# Nanobody variants against a PTS EIIB type-3 domain-containing protein

The nanobody covered a mixed surface on its target, a PTS EIIB type-3 domain-containing protein: neighboring strands, a loop bearing both polar and hydrophobic side chains, and parts of nearby helices. All structures and outcomes here were computed rather than measured, and real binding may differ.

Target sequence: MKNILLCCAAGMSTSMLVSRMQKYAADQAIDVEINAISINELDSHLANIDCCLLGPQVKYKLAEVQQKLAPLNIPVAVIDIRDYGMMRGDKVLESALAM

Starting nanobody sequence: EVQLVESGGGLVKPGGSLRLSCAASGFTFHTYAMAWFRQAPGKEREFVSAIRRSGSTTYVDSVKGRFTISRDNAKNSLYLQMNSLRAEDTAVYYCAAENWFWGWGMIQQYWGQGTLVTVSS

Modelled complex:
């Protein structure tokens, strides 16, 4: 089971994207746990992450997050802005699984 | 009521060892990932180590090879064996518990009160 953490600035669009990813995982029988937090809370949630996805609005933090997570061998990527805006849960989940 | 109570902190010389314990109550311990964090004076709290319900462990690079996290689900207890201690390990050490809720994007997290570890000549 892969634990996928989304870090975003805020907003309902993140919750809806997580819900779409969870539905796709269930439809494909993919064994994952998917959660989202504000990026400001990342440092307190490092115990249980396999990979980290950044929302496009916090792309400017990518280098900082990579520096924090590299020692823990946790890969980080930015969610494609089009996939985020269109709430392509299938695309975002497949990207996380390839990490 | 949820409680995480750390113990085992103290003063130790560089190169010494300490074993921290965290006694947990008020939640289903074996379903949670457990972790140690630390906060040095004037610094932000930082991740040290975690052990998942599967038994899988992670460590920050600065403690790898020196610290060993373990859990005893029968005793609802989390441990951190700290060897080869250095002055830079001086901090208040916190026990944390974390579980992810299916389908809601919610994370349940609990924190202890901390135990002080001082590494000094």
């Amino acid at each position: 089971m892969k634990n996928i953490l989304l870090c975003c600035a805020a907003g309902m669009s993140t919750s809806m994207l997580v819900s779409r990813m969870q539905k796709y995982a269930a439809d494909q029988a993919i064994d994952v746990e998917i959660n989202a937090i504000s990026i400001n809370e990342l440092d307190s949630h490092l115990a249980n992450i396999d990979c980290c996805l950044l929302g496009p609005q916090v792309k400017y933090k990518l280098a900082e997050v990579q520096q924090k997570l590299a020692p823990l061998n946790i890969p980080v990527a930015v969610i494609d802005i089009r996939d985020y805006g269109m709430m392509r849960g299938d695309k975002v989940l497949e990207s996380a699984l390839a990490m | 009521e949820v409680q995480l109570v750390e113990s085992g902190g103290g003063l130790v010389k560089p190169g010494g060892s300490l074993r921290l314990s965290c006694a947990a109550s008020g939640f289903t311990f074996h379903t949670y990932a457990m972790a140690w964090f630390r906060q040095a004076p004037g610094k932000e709290r930082e991740f040290v180590s975690a052990i998942r319900r599967s038994g899988s462990t992670t460590y920050v690079d600065s403690v790898k090879g020196r610290f060993t996290i373990s859990r005893d689900n029968a005793k609802n207890s989390l441990y951190l064996q700290m060897n080869s201690l250095r002055a830079e390990d001086t901090a208040v050490y916190y026990c944390a518990a974390e579980n992810w809720f299916w389908g809601w994007g919610m994370i349940q997290q609990y924190w202890g009160q901390g135990t002080l570890v001082t590494v000094s000549s």

Numbering runs sequentially along each chain and follows no antibody scheme. Each trial was built on, and compared with, the best design so far.

## Trial 1: Leucine in place of Tyr59

The binder's Tyr59, in CDR2, only grazed Pro71 and Leu72 of the target. Checked in silico, leucine here looked like a wash, and tyrosine stayed. Leu59 still brushed the target's Leu72, and probably neither side chain buried enough surface to matter.

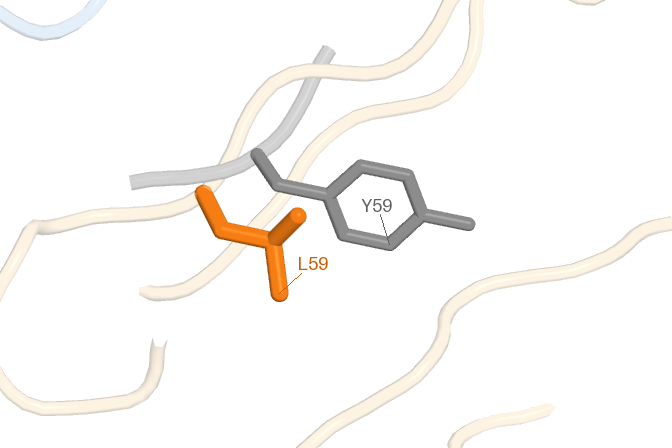
Leucine in place of Tyr59, with the old side chain gray and the new one orange; target residues, blue in close-ups, are too distant to appear. Dashes in these pictures mark polar contacts in a single prediction; the text goes by what most predictions agree on, which may be fewer bonds.

## Trial 2: Phenylalanine in place of Arg53

Arg53, also in the binder's CDR2, lightly touched the target's Met1 and Glu33. Phenylalanine was predicted to impair binding and was not kept. The variant had no reliable pose. The old contacts were too faint to explain this, although a positive charge near Glu33 may have helped from a distance.

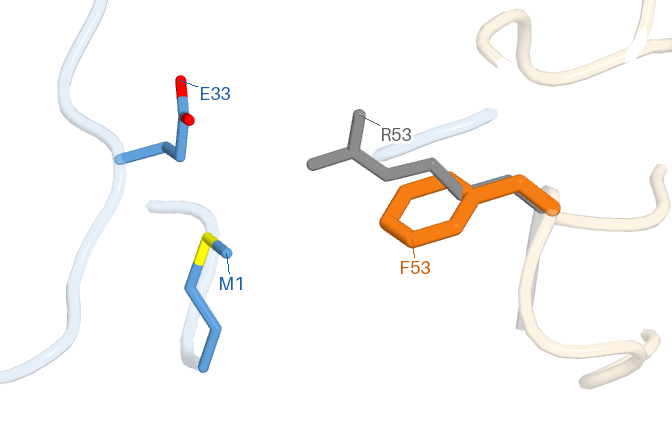
Phenylalanine in place of Arg53, overlaid on the earlier pose beside target Met1 and Glu33.

## Trial 3: Leucine in place of Arg52

From CDR2, the binder's Arg52 lay against Asn48 in the target loop, hydrogen-bonded to the Ile49 backbone and formed a salt bridge with Asp50. With leucine introduced, binding was expected to weaken, so arginine stayed. The variant could not be placed with confidence, plausibly because leucine offers neither a charge nor a side-chain hydrogen bond donor.

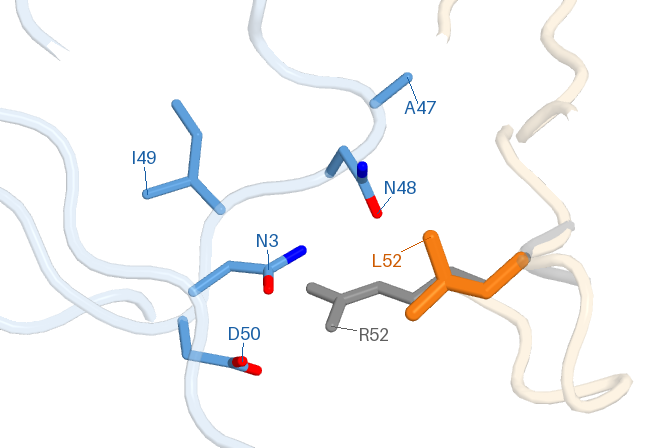
Leucine in place of Arg52, overlaid on the earlier pose near target Asn48, Ile49 and Asp50.

## Trial 4: Phenylalanine in place of Trp100, threonine in place of Gln109

Both mutations fell in the binder's CDR3. Trp100 rested on the target's strand residues Asn3, Ile4, Leu5, Glu33 and Asn35 and on Asn48 in the loop, while Gln109 hydrogen-bonded to the backbone of the target's Ser44. The computed verdict was a loss, and the pair was dropped. No dependable pose emerged. A smaller ring may have covered too little, or threonine may have fallen short of Ser44; the trial did not separate these effects.

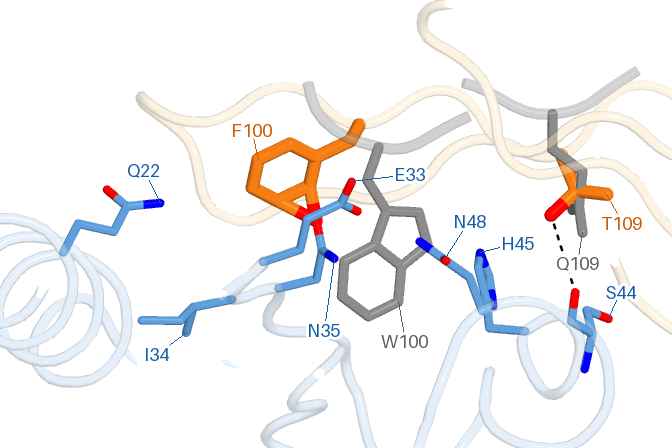
Phenylalanine in place of Trp100 and threonine in place of Gln109, with target Glu33, Asn35, Ser44, His45 and Asn48.

## Trial 5: Tryptophan in place of Arg52

This mutation put a large ring where the binder's Arg52 met the target's Asn48, Ile49 and Asp50. It was unfavorable for predicted binding and was set aside. The binding geometry became uncertain. Bulk apparently could not stand in for a flexible, positively charged group able to pair with Asp50.

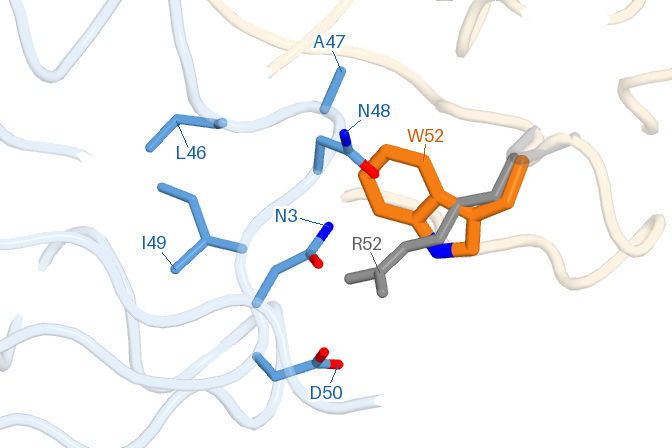
Tryptophan in place of Arg52, overlaid on the earlier pose with target Asn3 and Leu46 through Asp50.

## Trial 6: Glycine in place of Met106

The binder's Met106, in CDR3, hydrogen-bonded through its backbone to the target's Asn35. In silico, glycine looked like a large upgrade, and this variant became the best design so far. Gly106 only skimmed Asn35, so direct contacts did not explain the gain. Removing the side chain may have relieved crowding, or glycine's backbone freedom may have let CDR3 settle more easily against the strand.

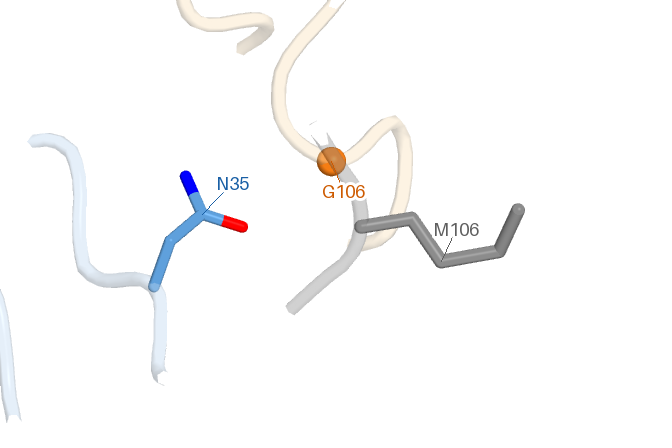
Glycine in place of Met106, beside target Asn35.

## Trial 7: Serine in place of Ile107

Next along CDR3, the binder's Ile107 sat against the target's Asn35 and His45. Serine was predicted to impair binding severely, and isoleucine was retained. The modelled complex was too uncertain to give contacts. A small polar side chain probably could not fill the space between strand and loop as the branched hydrocarbon had.

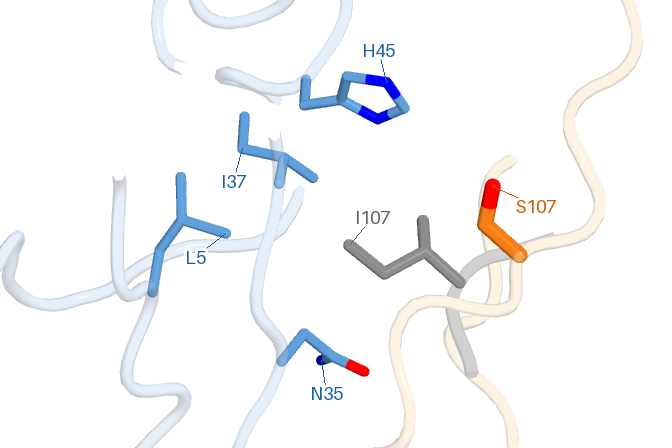
Serine in place of Ile107, with target Leu5, Asn35, Ile37 and His45.

## Trial 8: Serine in place of Arg52

In the design carrying Gly106, the binder's Arg52 hydrogen-bonded to the target backbone at Ala47 and Ile49, leaned on Asn48 and paired with Asp50. With serine introduced, binding was expected to weaken greatly, and the mutation was dropped. No trustworthy pose resulted. Serine can form hydrogen bonds, but it is uncharged and was probably too short to reach these partners.

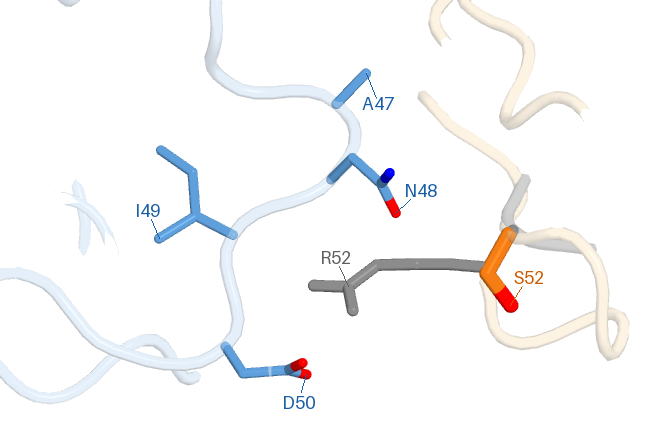
Serine in place of Arg52, overlaid on the earlier pose with target Ala47 through Asp50.

## Trial 9: Leucine in place of Arg52, tyrosine in place of Trp100

The binder's Arg52 engaged the target loop from Ala47 to Asp50, while its Trp100 covered Asn48 and the adjoining strands. The computed verdict was a heavy loss, and neither mutation was kept. The variant's position on the target was unresolved. Leucine alone had already hurt the starting design, so tyrosine's share of this result could not be judged.

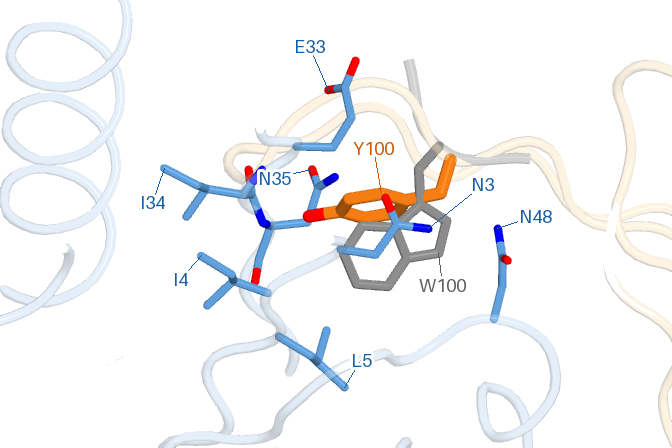
Tyrosine in place of Trp100, overlaid on the earlier pose with target Asn3, Leu5, Glu33, Asn35 and Asn48.

## Trial 10: Leucine in place of Trp100, glutamine in place of Gly106

The binder's Trp100 spanned the target strands around Leu5 and Asn35, and its Gly106 made glancing contact with Asn35. Together the mutations were strongly unfavorable for modelled binding and were discarded. There was no convincing pose to inspect. Leucine lacks the broad face of tryptophan, and glutamine restored a side chain about as long as the earlier methionine, so either could have contributed.

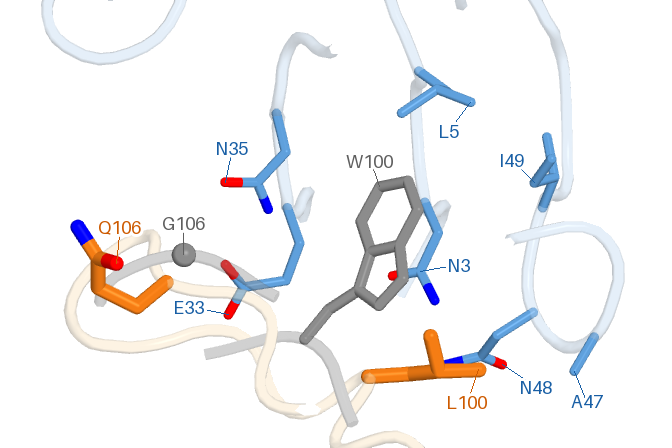
Leucine in place of Trp100 and glutamine in place of Gly106, overlaid on the earlier pose near target Leu5, Glu33, Asn35 and Asn48.

## Trial 11: Valine in place of Trp100

Here the binder's Trp100, which touched both target strands and Asn48, was changed alone. Checked computationally, valine looked like a major downgrade, and tryptophan stayed. The variant could not be positioned reliably. Valine is hydrophobic but compact, which suggested that this patch needed the area and flat shape of the indole ring.

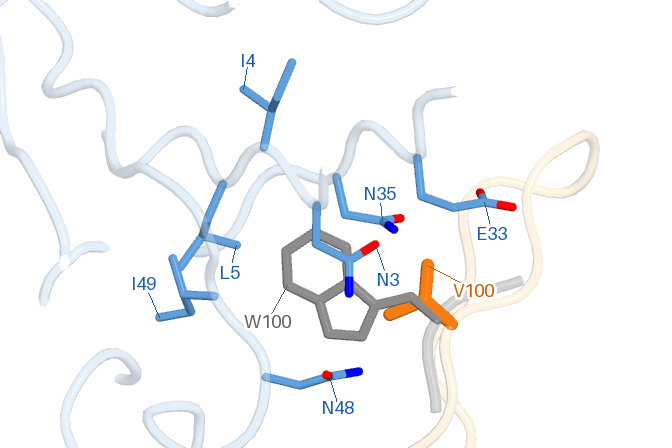
Valine in place of Trp100, overlaid on the earlier pose with target Asn3, Ile4, Leu5, Glu33, Asn35 and Asn48.

## Trial 12: Lysine in place of Ile107

This mutation put a long, charged side chain where the binder's Ile107 met the target's Asn35 and His45. It was predicted to impair binding sharply and was not adopted. The pose was again uncertain. Partly burying a charge is costly, and together with the serine result this pointed to a preference for nonpolar packing here.

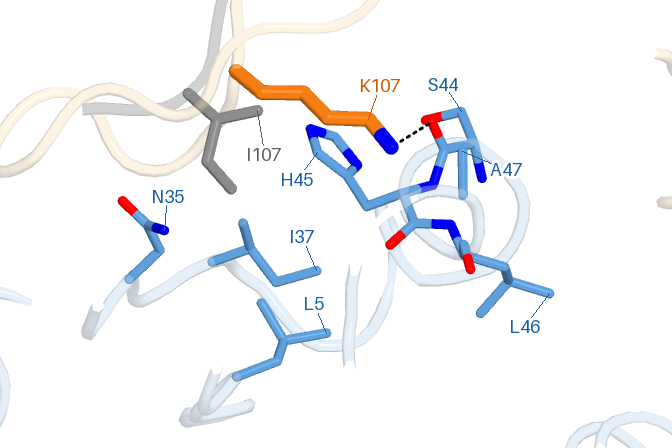
Lysine in place of Ile107, with target Leu5, Asn35, Ile37 and His45.

## Trial 13: Glycine in place of Trp104

The binder's Trp104, in CDR3, rested against the target's Val18. With glycine introduced, binding was expected to improve, and Gly104 joined Gly106 in the best design so far. Gly104 lightly touched the target's Val18, Gln22, Glu33, Ile34 and Asn35. Elsewhere, the binder's Trp100 gained contact with target Ile34, while its Trp102 stopped packing against target Glu33. Losing the bulky ring may have let CDR3 lie closer to the strand.

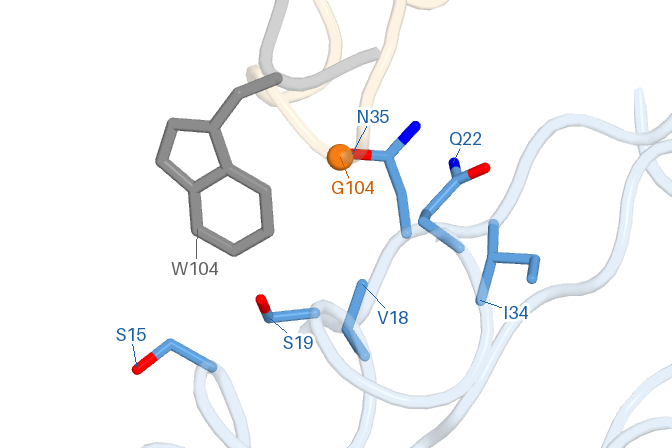
Glycine in place of Trp104, with target Val18, Gln22, Ile34 and Asn35.

## Trial 14: Leucine in place of Ala35

The binder's Ala35, in CDR1, made only marginal contact with the target's Ala47. The computed verdict on leucine was a large loss, so alanine remained. No reliable arrangement was found, and the faint original contact did not account for that. Leucine may have crowded Ala47 or disturbed the nanobody's own packing.

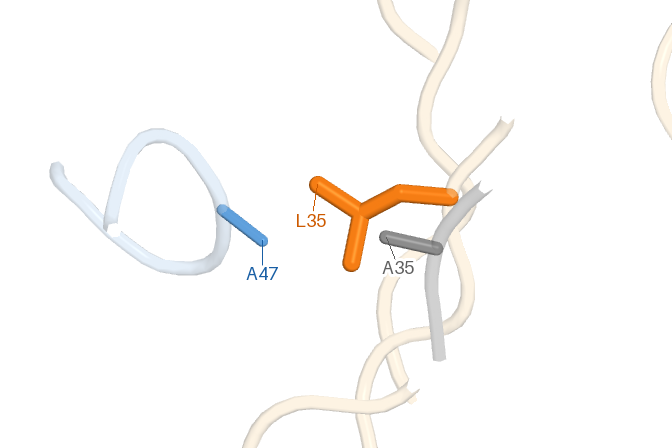
Leucine in place of Ala35, beside target Ala47.

## Trial 15: Arginine in place of Thr58, glycine in place of Phe101

The binder's Thr58, in CDR2, grazed the target's Leu72, and its Phe101, in CDR3, brushed the target's Glu33 and Asn35. The pair was favorable for predicted binding, and both mutations entered the best design so far.

Arg58 hydrogen-bonded to the target backbone at Leu46, Ala47 and Ile49 and lay against Ile74, while Gly101 just reached Glu33. The binder's Arg52 traded its backbone bond at target Ile49 for one at Asn48, and Trp100 gained contact with Ile49. Arginine suits exposed loop carbonyls because its tip can donate hydrogen bonds in several directions. That was a plausible source of the gain, but so was added freedom in CDR3, and neither mutation was tested alone.

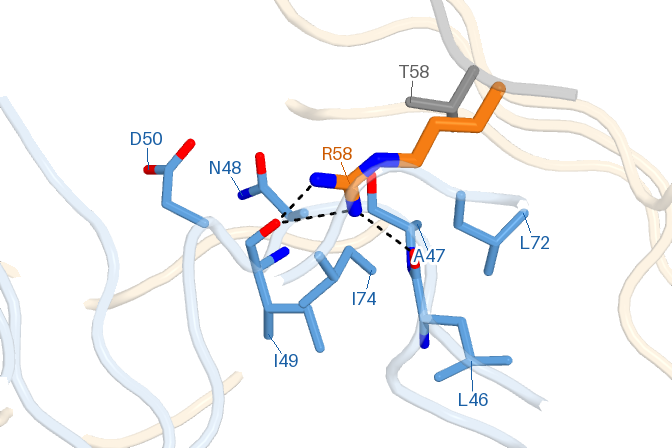
Arginine in place of Thr58, with target Leu46 through Asp50, Leu72 and Ile74.

## Trial 16: Serine in place of Arg52, alongside Arg58

The binder's Arg52 now lay against the target's Asn48, hydrogen-bonded to its backbone and side chain, and kept the salt bridge to Asp50. In silico, serine looked like a severe downgrade and was not kept. Ser52 held no consistent contact with the target, although the binder's Glu98 gained packing against target His45. Arg58 apparently could not compensate, which suggested that the two arginines did different jobs on the same loop.

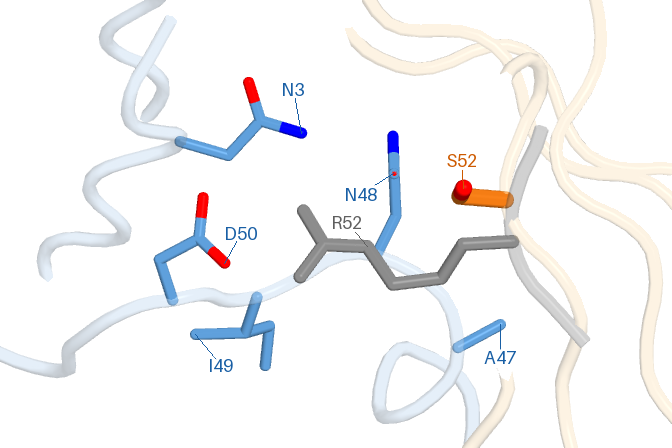
Serine in place of Arg52, with target Asn3 and Ala47 through Asp50.

## The design with Arg58, Gly101, Gly104 and Gly106

The best design overall carried arginine in place of Thr58 and glycine in place of Phe101, Trp104 and Met106. Its predicted binding was far better than that of the starting design, and its interface was modelled with confidence.

Final nanobody sequence: EVQLVESGGGLVKPGGSLRLSCAASGFTFHTYAMAWFRQAPGKEREFVSAIRRSGSTRYVDSVKGRFTISRDNAKNSLYLQMNSLRAEDTAVYYCAAENWGWGGGGIQQYWGQGTLVTVSS

In this complex, the backbones of the binder's Gly103 and Gly104 hydrogen-bonded to target Glu33, and that of Gly106 to target Asn35. The nanobody framework also took part: Phe47 lay against the target's Leu46 and Leu72, Phe37 and Trp111 met its Ser44, and Asp61 and Lys64 contacted its Pro71. The binder's Glu44 remained close to the target's Asp43, a possible repulsion that no trial examined.

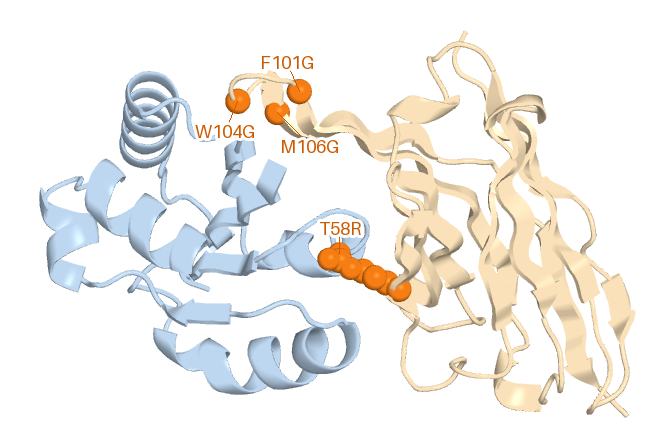
The whole final complex, with the target pale blue, the binder pale orange and side chains that differ from the start as orange spheres.

## What this target wants from a binder

The predictions favor an interface carried by binder positions 52, 100 and 107. They call for arginine at 52 to engage the target's Asn48 and Asp50, tryptophan at 100 to span the strands and loop, and a nonpolar side chain such as isoleucine at 107 against the target's Asn35 and His45. They also favor glycine at 104 and 106, where CDR3 meets the strand through its backbone, and the combination of Arg58, reaching the loop backbone, with Gly101.

Binder position 59 appears to tolerate leucine as well as tyrosine. The predictions argue against uncharged replacements for Arg52, shrinking Trp100, polar or charged residues at 107, phenylalanine in place of Arg53, and leucine-sized bulk at the binder's Ala35.